# A minibinder against a DUF427 domain-containing protein

The target is a DUF427 domain-containing protein from Myxococcia.

Target sequence: MAWEAFPEHRIEIDAQPIGLRVLHDGRILAETTRGLLLREGHYPPVVYIPREDVRMTRLARSDHSTHCPFKGDASYYDVRDDPEATRIAWSYETPFDQMSAIRNHLAFYTDRLTTEALRVESAGAGRGAESQRG

Starting binder sequence: SEEEKEKMKAQIRERIKNFSKQQLQDLYDFFKEFAPHFPEIMKKYGATKGIKAEYETIKISVEVLKEFLNR

Predicted starting complex, target first:
């Protein structure tokens, strides 16, 4: 419904995957080379990490949820056994068809966690685009 | 322009005319929450033509959605 009414509302996913490690108190919560960089209008982009690359045993499902008219219902996750690290990630587990690419992916609030970039092997793009001479 | 604004309003009204009150409310809440980030984005990254146009579209959308919710 929302997509029909507001076709100008653009949500796009970059073709190139993102490498990312997410940490809390020095422990890995997620580690991926297949992150999806989601761009929504001019809002700052968000990385969605496949659920299989998330340490789900370190997270606990919250009773909090929200609704996005373009994406669907979001579930939220806490860091397990840490009462000060609540609602640090979200997931659209049954998104609308238009957003099926992020189904069963988690995004993290990076301002409350530690993140590290990981190198992703690029298919078809040359790494020599950066010159050593500068 | 004021003419372009009225044209956009008419398009939005046509697209949402058969939406339920709940659908209108969800859209209104979304755009109302989304809109305040644009002045911050423009302050941080500059008020480019694309950012300005998106912000105007969102404001117009909020206006029309509010009209329908108050019917």
């Amino acid at each position: 419904m929302a997509w029909e009414a507001f076709p100008e509302h653009r949500i796009e996913i970059d073709a190139q995957p993102i490498g990312l490690r997410v940490l809390h108190d020095g422990r890995i919560l997620a580690e991926t080379t297949r992150g999806l960089l989601l761009r929504e209008g001019h809002y700052p982009p968000v990385v969605y990490i496949p659920r299989e690359d998330v340490r789900m045993t370190r997270l606990a499902r919250s009773d909090h949820s929200t609704h996005c008219p373009f994406k669907g219902d979001a579930s939220y996750y806490d860091v397990r056994d840490d009462p000060e690290a609540t609602r640090i990630a979200w997931s659209y587990e049954t998104p609308f068809d238009q957003m099926s690419a992020i189904r069963n992916h988690l995004a993290f609030y990076t301002d409350r966690l530690t993140t590290e970039a990981l190198r992703v092997e690029s298919a078809g793009a040359g790494r020599g685009a950066e010159s050593q001479r500068g | 322009s004021e003419e372009e604004k009225e044209k956009m309003k008419a398009q939005i009204r046509e697209r949402i005319k058969n939406f339920s009150k709940q659908q209108l409310q969800d859209l209104y809440d979304f755009f109302k929450e989304f809109a305040p980030h644009f002045p911050e984005i423009m302050k941080k990254y500059g008020a480019t033509k694309g950012i300005k146009a998106e912000y105007e579209t969102i404001k117009i959308s909020v206006e029309v959605l509010k009209e329908f919710l108050n019917r």

Every structure and every effect on binding described here is computed rather than measured, with outcomes reflecting how a structure prediction model scores the interface.

## The surface around target A2, F6 and P69

The first mutant carries L27R. In the starting design, L27 on the binder's second helix rests against target A2, F6, P69 and F70. The swap is predicted to be very damaging, and the starting sequence remains the working design. The model cannot place the mutant on the target with confidence, probably because this nonpolar patch offers nothing to compensate for burying a charge.

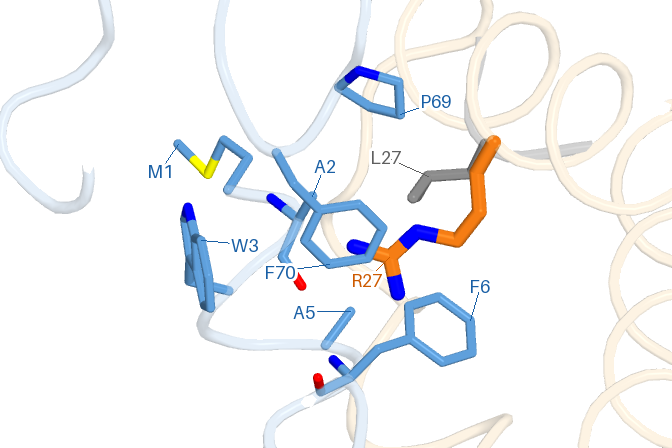
L27R overlaid on the earlier design's pose, with the old side chain in gray, the new one in orange and target residues, including A2, F6, P69 and F70, in blue. These views use one predicted model apiece and draw its polar contacts as dashes; the discussion ignores those that don't recur across predictions.

F31R and L65D are made together. Binder F31, on the second helix, lies against target F6 and F70, while L65, on the third, only grazes target F6. The pair is predicted to bind far worse and is dropped. No reliable binding mode emerges. Charges beside these aromatic rings are a likely cause, though the blame cannot be assigned to either swap.

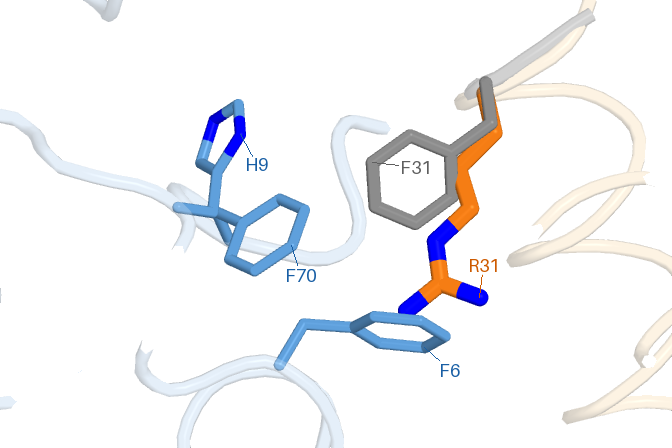
F31R overlaid on the earlier design's pose, with target F6, H9 and F70.

Q23Y replaces a glutamine early in the binder's second helix that contacts target M1. This mutant is inferior by the score, so Q23 stays. Its placement on the target is uncertain, leaving no contacts to interpret, but the ring may be too bulky for the site.

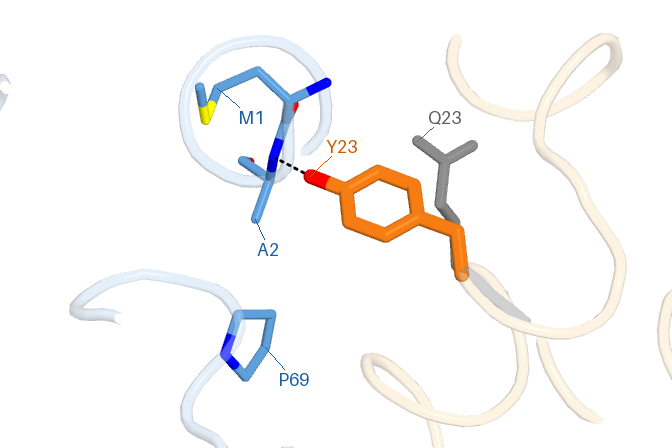
Q23Y with target M1, A2 and P69.

## The surface around target E40, H42 and Y43

Farther along the second helix, F34K exchanges a ring that touches target H9, E40 and Y43 for a flexible, positively charged side chain. The swap is predicted to be advantageous and enters the working design. K34 gives up the contacts with target H9 and E40, but lies along Y43 and hydrogen-bonds to it through the binder backbone. Binder F38 also comes against that tyrosine. Removing the ring may let the helix settle more closely around it.

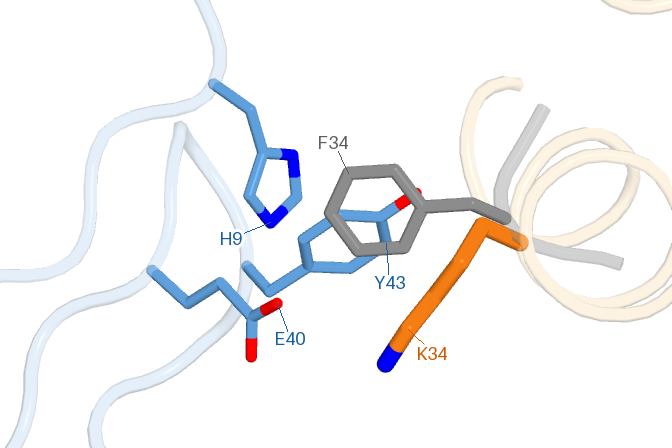
F34K with target H9, E40 and Y43.

K34Q changes the same position, where the lysine now rests on target Y43 and makes the backbone hydrogen bond. Predicted binding is far worse, and K34 is retained. Glutamine preserves both interactions, so the contacts do not explain the loss. One possibility that fits all three residues tried here is that a positive charge helps near target E40, although no salt bridge is modelled.

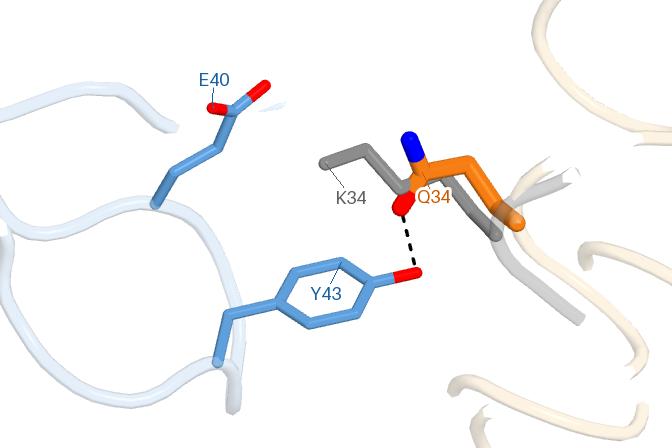
K34Q with target E40 and Y43.

G50E adds an acidic side chain on the binder's third helix, where glycine only brushes target H42. The change is predicted to be tolerated, without clear benefit, and is not carried forward. E50 remains marginal to that histidine, while binder I41 gains a contact with it. Position 50 seems peripheral enough to accommodate a side chain.

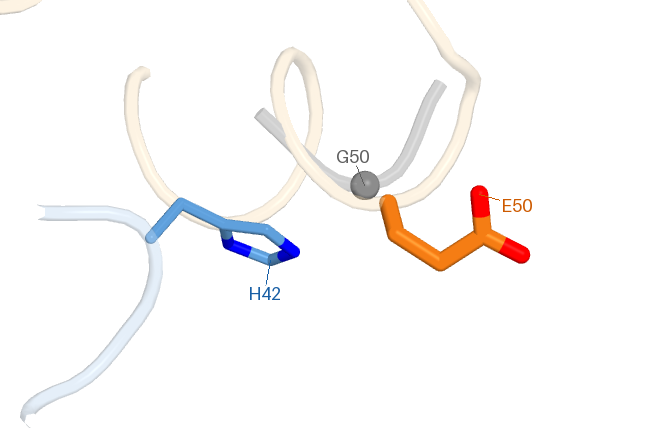
G50E with target H42.

## The edge at the target's N terminus

F19K alters the loop between the binder's first two helices, where phenylalanine covers target M1 and A5. The mutant is about level by the score, and the working design keeps F19. The lysine hydrogen-bonds to the backbone of target M1 and forms a salt bridge with target E4, but binder R15 loses its hydrogen bond to the backbone of target A5. The new polar interactions may simply repay what is lost.

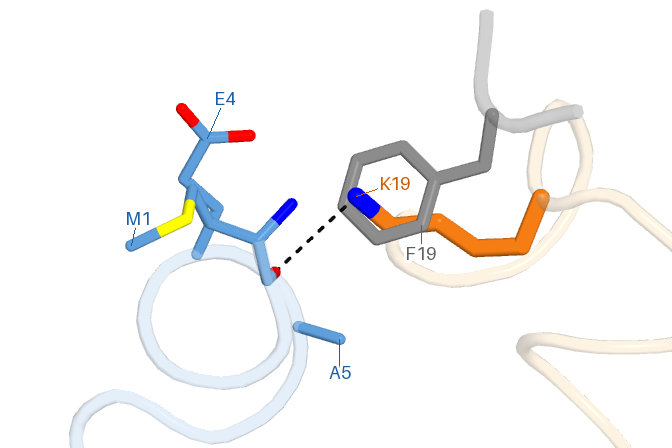
F19K with target M1, E4 and A5.

## The rim beside target Y43

In H37E, the residue replaced is a second-helix histidine that makes only glancing contact with target Y43 in the working design. The mutant is far inferior by the score and is set aside. Glutamate touches the tyrosine just as lightly, and binder Y45 gains a contact with target P44, neither of which accounts for the drop. An added negative charge may be unwelcome on a face that includes target E40.

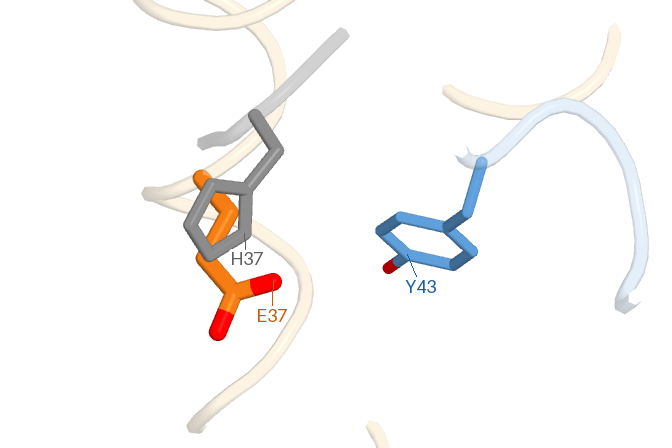
H37E with target Y43.

A helical turn onward, I41V trims a carbon from a binder side chain that leans on target Y43. It is predicted to bind worse, so I41 stays. Valine loses the tyrosine and only skims target H42. Binder H37 picks up target P44, but the backbone hydrogen bond from binder K34 to target Y43 disappears. The reach of isoleucine may help hold this region in register.

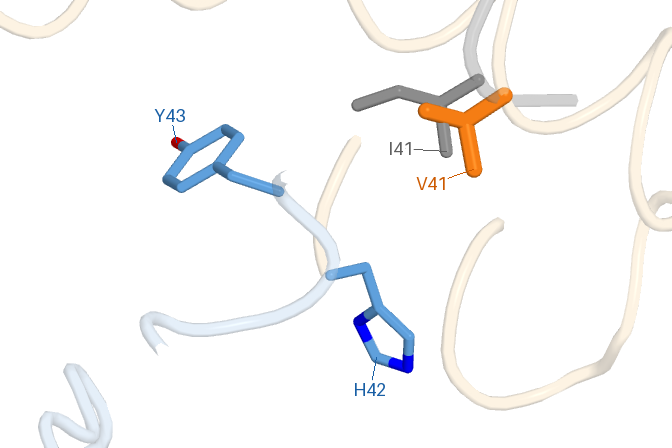
I41V with target H42 and Y43.

## The flanks of target A5 and F6

I16Q and F19W arrive in one mutant. Binder I16, on the first helix, sits at the fringe of target A5 and F6, and binder F19 lies over target M1 and A5. The combination is predicted to be very damaging and is discarded. The model finds no dependable arrangement for the complex. Since position 19 accepts lysine, the loss of nonpolar I16 is a reasonable suspect, but the bulk of tryptophan could equally be responsible.

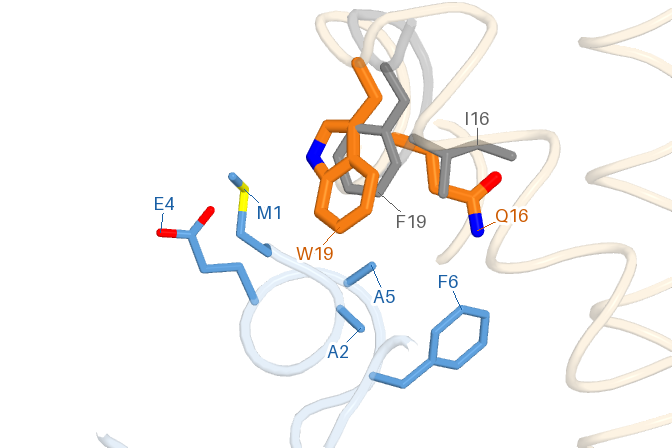
I16Q and F19W with target M1, A2, E4, A5 and F6.

L65M exchanges one nonpolar residue for another on the binder's third helix, at a position just within reach of target F6. The mutant is predicted to bind far worse, and leucine is kept. Methionine makes the same faint contact, so the interface offers no evident explanation. The branched shape of leucine might matter for the way the binder's own helices fit together.

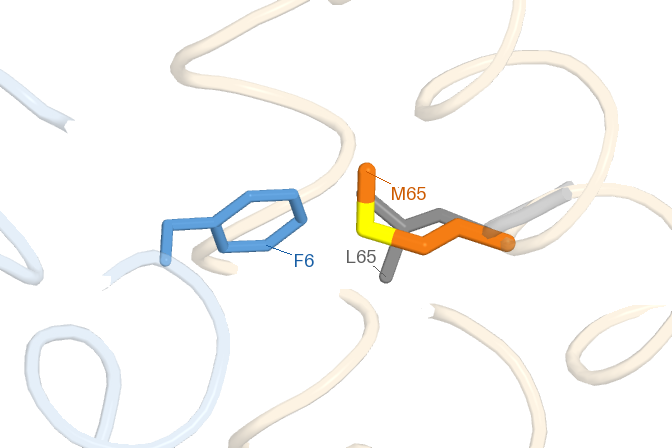
L65M with target F6.

## The target loop from G41 to Y43

F38L puts a smaller, aliphatic side chain in place of a second-helix ring that rests on target Y43. The result is superior by the score, and L38 joins K34 in the working design. Leucine contacts the same tyrosine, so no new partner explains the gain. It may fit there more comfortably while keeping the contact nonpolar.

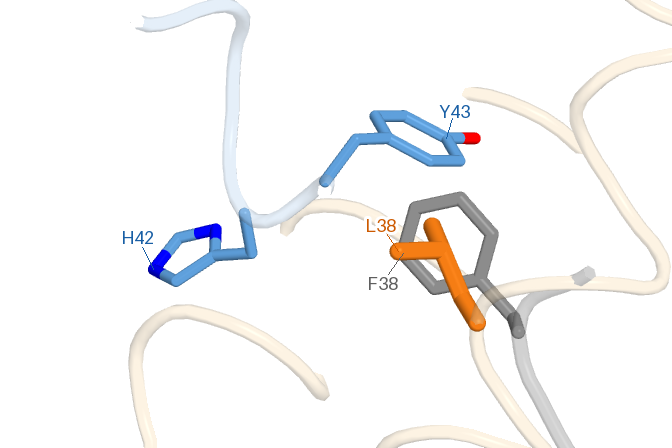
F38L with target H42 and Y43.

E54V acts on the binder's third helix. The glutamate lies against target G41 and H42 and hydrogen-bonds to both the backbone and the side chain of that histidine. The swap is predicted to be very damaging, and E54 remains. Valine still touches target H42 but loses G41, and its side chain cannot form hydrogen bonds. This suggests that the loop needs a polar partner.

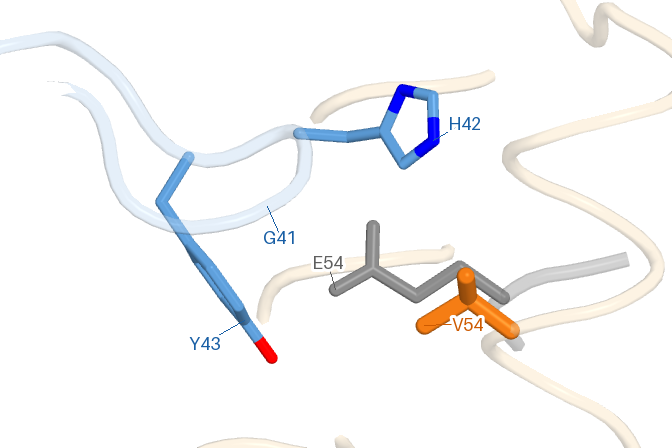
E54V with target G41, H42 and Y43.

## The neighbourhood of target E8

T57L replaces a third-helix threonine that contacts target E8. The score is essentially unchanged, and the working design retains T57. Leucine meets the same glutamate, which suggests that neither the threonine hydroxyl nor extra nonpolar bulk counts for much here.

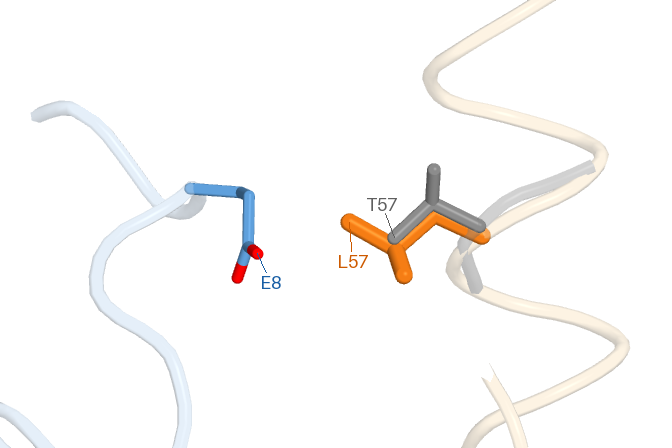
T57L with target E8.

R15Q shortens and neutralizes a side chain on the binder's first helix. The arginine lies across target A5 and P7, hydrogen-bonds to the A5 backbone and forms a salt bridge with target E8. The mutant is predicted to bind worse and is not adopted. Glutamine keeps only the packing against target A5, so the length and charge of arginine probably both contribute.

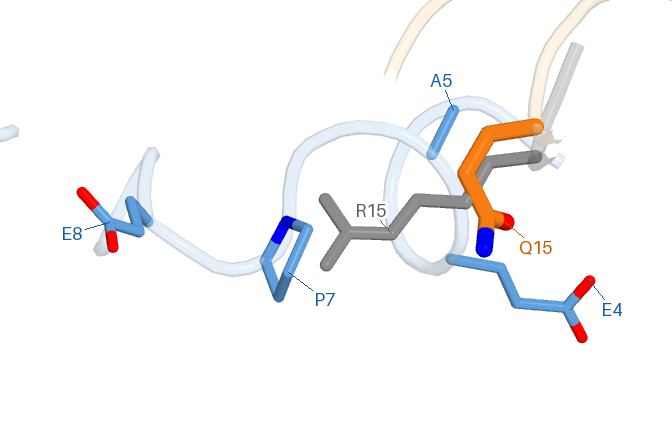
R15Q with target E4, A5, P7 and E8.

## The rings of target H42 and Y43

K34Q is now combined with E54L. Binder K34 supplies packing and a backbone hydrogen bond to target Y43, while binder E54 contacts target G41 and hydrogen-bonds to H42. This mutant is far inferior by the score, and neither swap is kept. It has no trustworthy modelled position on the target. The effects cannot be separated, but the result agrees with the earlier losses from K34Q alone and from a nonpolar residue at position 54.

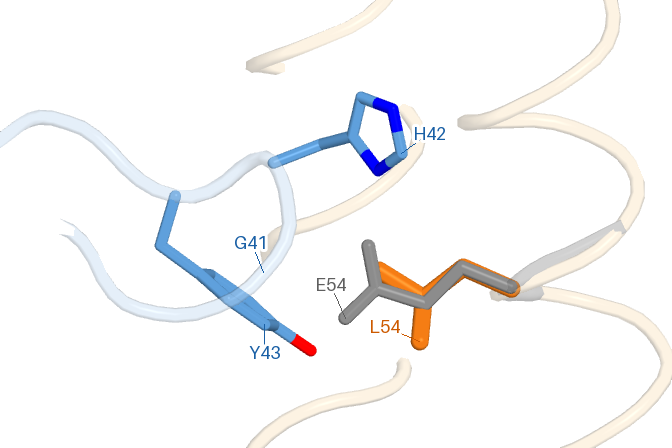
E54L overlaid on the earlier design's pose, with target G41, H42 and Y43.

L38H introduces a polar ring where the binder's leucine sits against target Y43. Predicted binding is far worse, leaving L38 in place. Histidine maintains the contact and even adds a hydrogen bond to the tyrosine. That bond may not repay the cost of stripping water from the histidine. Of the three residues compared here, the aliphatic one appears to suit the site best.

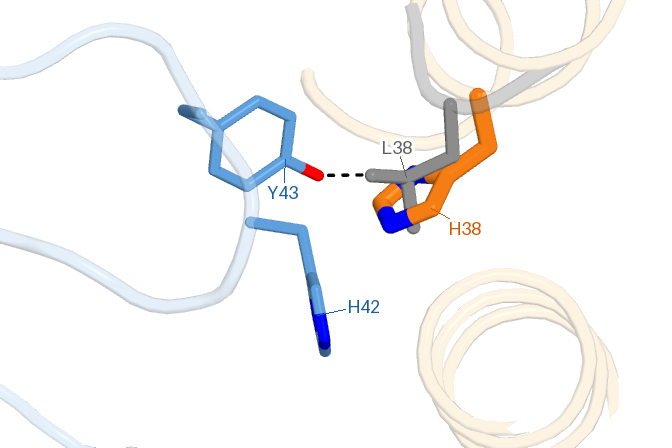
L38H with target H42 and Y43.

## The face spanning target F6 and E8

L27F and S61K are made together. Binder L27 touches target A2, F6, P69 and F70, and binder S61, on the third helix, touches target F6. The pair is predicted to be advantageous, and both swaps enter the working design. F27 keeps target A2, F6 and P69 and trades F70 for A5. K61 lies along target F6 and forms a salt bridge with E8. Meanwhile, binder R15 loses its own bridge to target E8, and binder F19 leaves target M1.

Unlike arginine, phenylalanine preserves the nonpolar character of position 27, and lysine at 61 offers both a hydrocarbon stem for a ring and a charged tip for an acid. Either or both could explain the gain, since neither swap is tested alone.

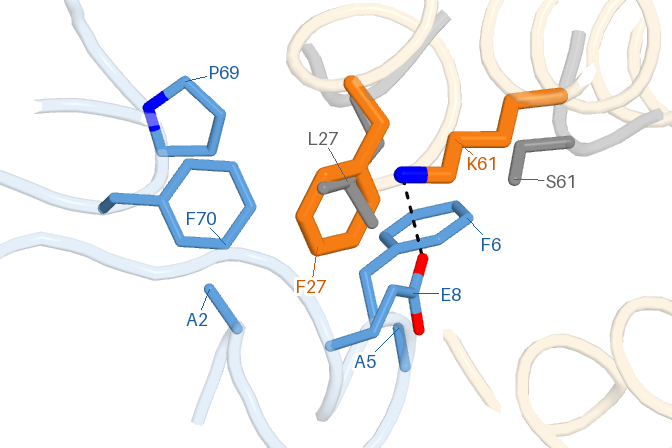
L27F and S61K with target A2, A5, F6, E8, P69 and F70.

## The interface as a whole

The best design overall carries L27F, F34K, F38L and S61K. It is predicted to bind far better than the starting design, and its interface is modelled with confidence.

Final binder sequence: SEEEKEKMKAQIRERIKNFSKQQLQDFYDFFKEKAPHLPEIMKKYGATKGIKAEYETIKIKVEVLKEFLNR

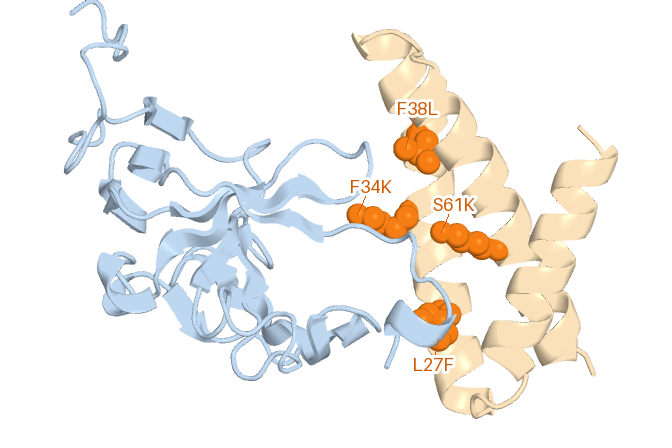
The whole final complex, with the target in pale blue, the binder in pale orange and the side chains that differ from the start as orange spheres.

The predictions favor a nonpolar centre over target F6, P69 and F70. Binder F27, F30 and F31 provide it, with I12, I16 and L65 gathered around target F6, although the roles of I12 and F30 rest on modelled contacts alone. At the target's H42–Y43 loop, the preferred binder residues are lysine at 34, leucine at 38, isoleucine at 41 and a hydrogen-bonding glutamate at 54. Near target E8, the models favor a long, positively charged side chain, with the salt bridge supplied first by binder R15 and later by K61. Binder positions 19, 50 and 57 each tolerate a change of chemistry.

The predictions argue against charges in the nonpolar centre, tyrosine at binder position 23, glutamate at 37, histidine at 38 and nonpolar residues at 54. They also counsel care with swaps that look mild, such as K34Q, I41V and L65M, and show that an extra hydrogen bond or salt bridge need not improve predicted binding.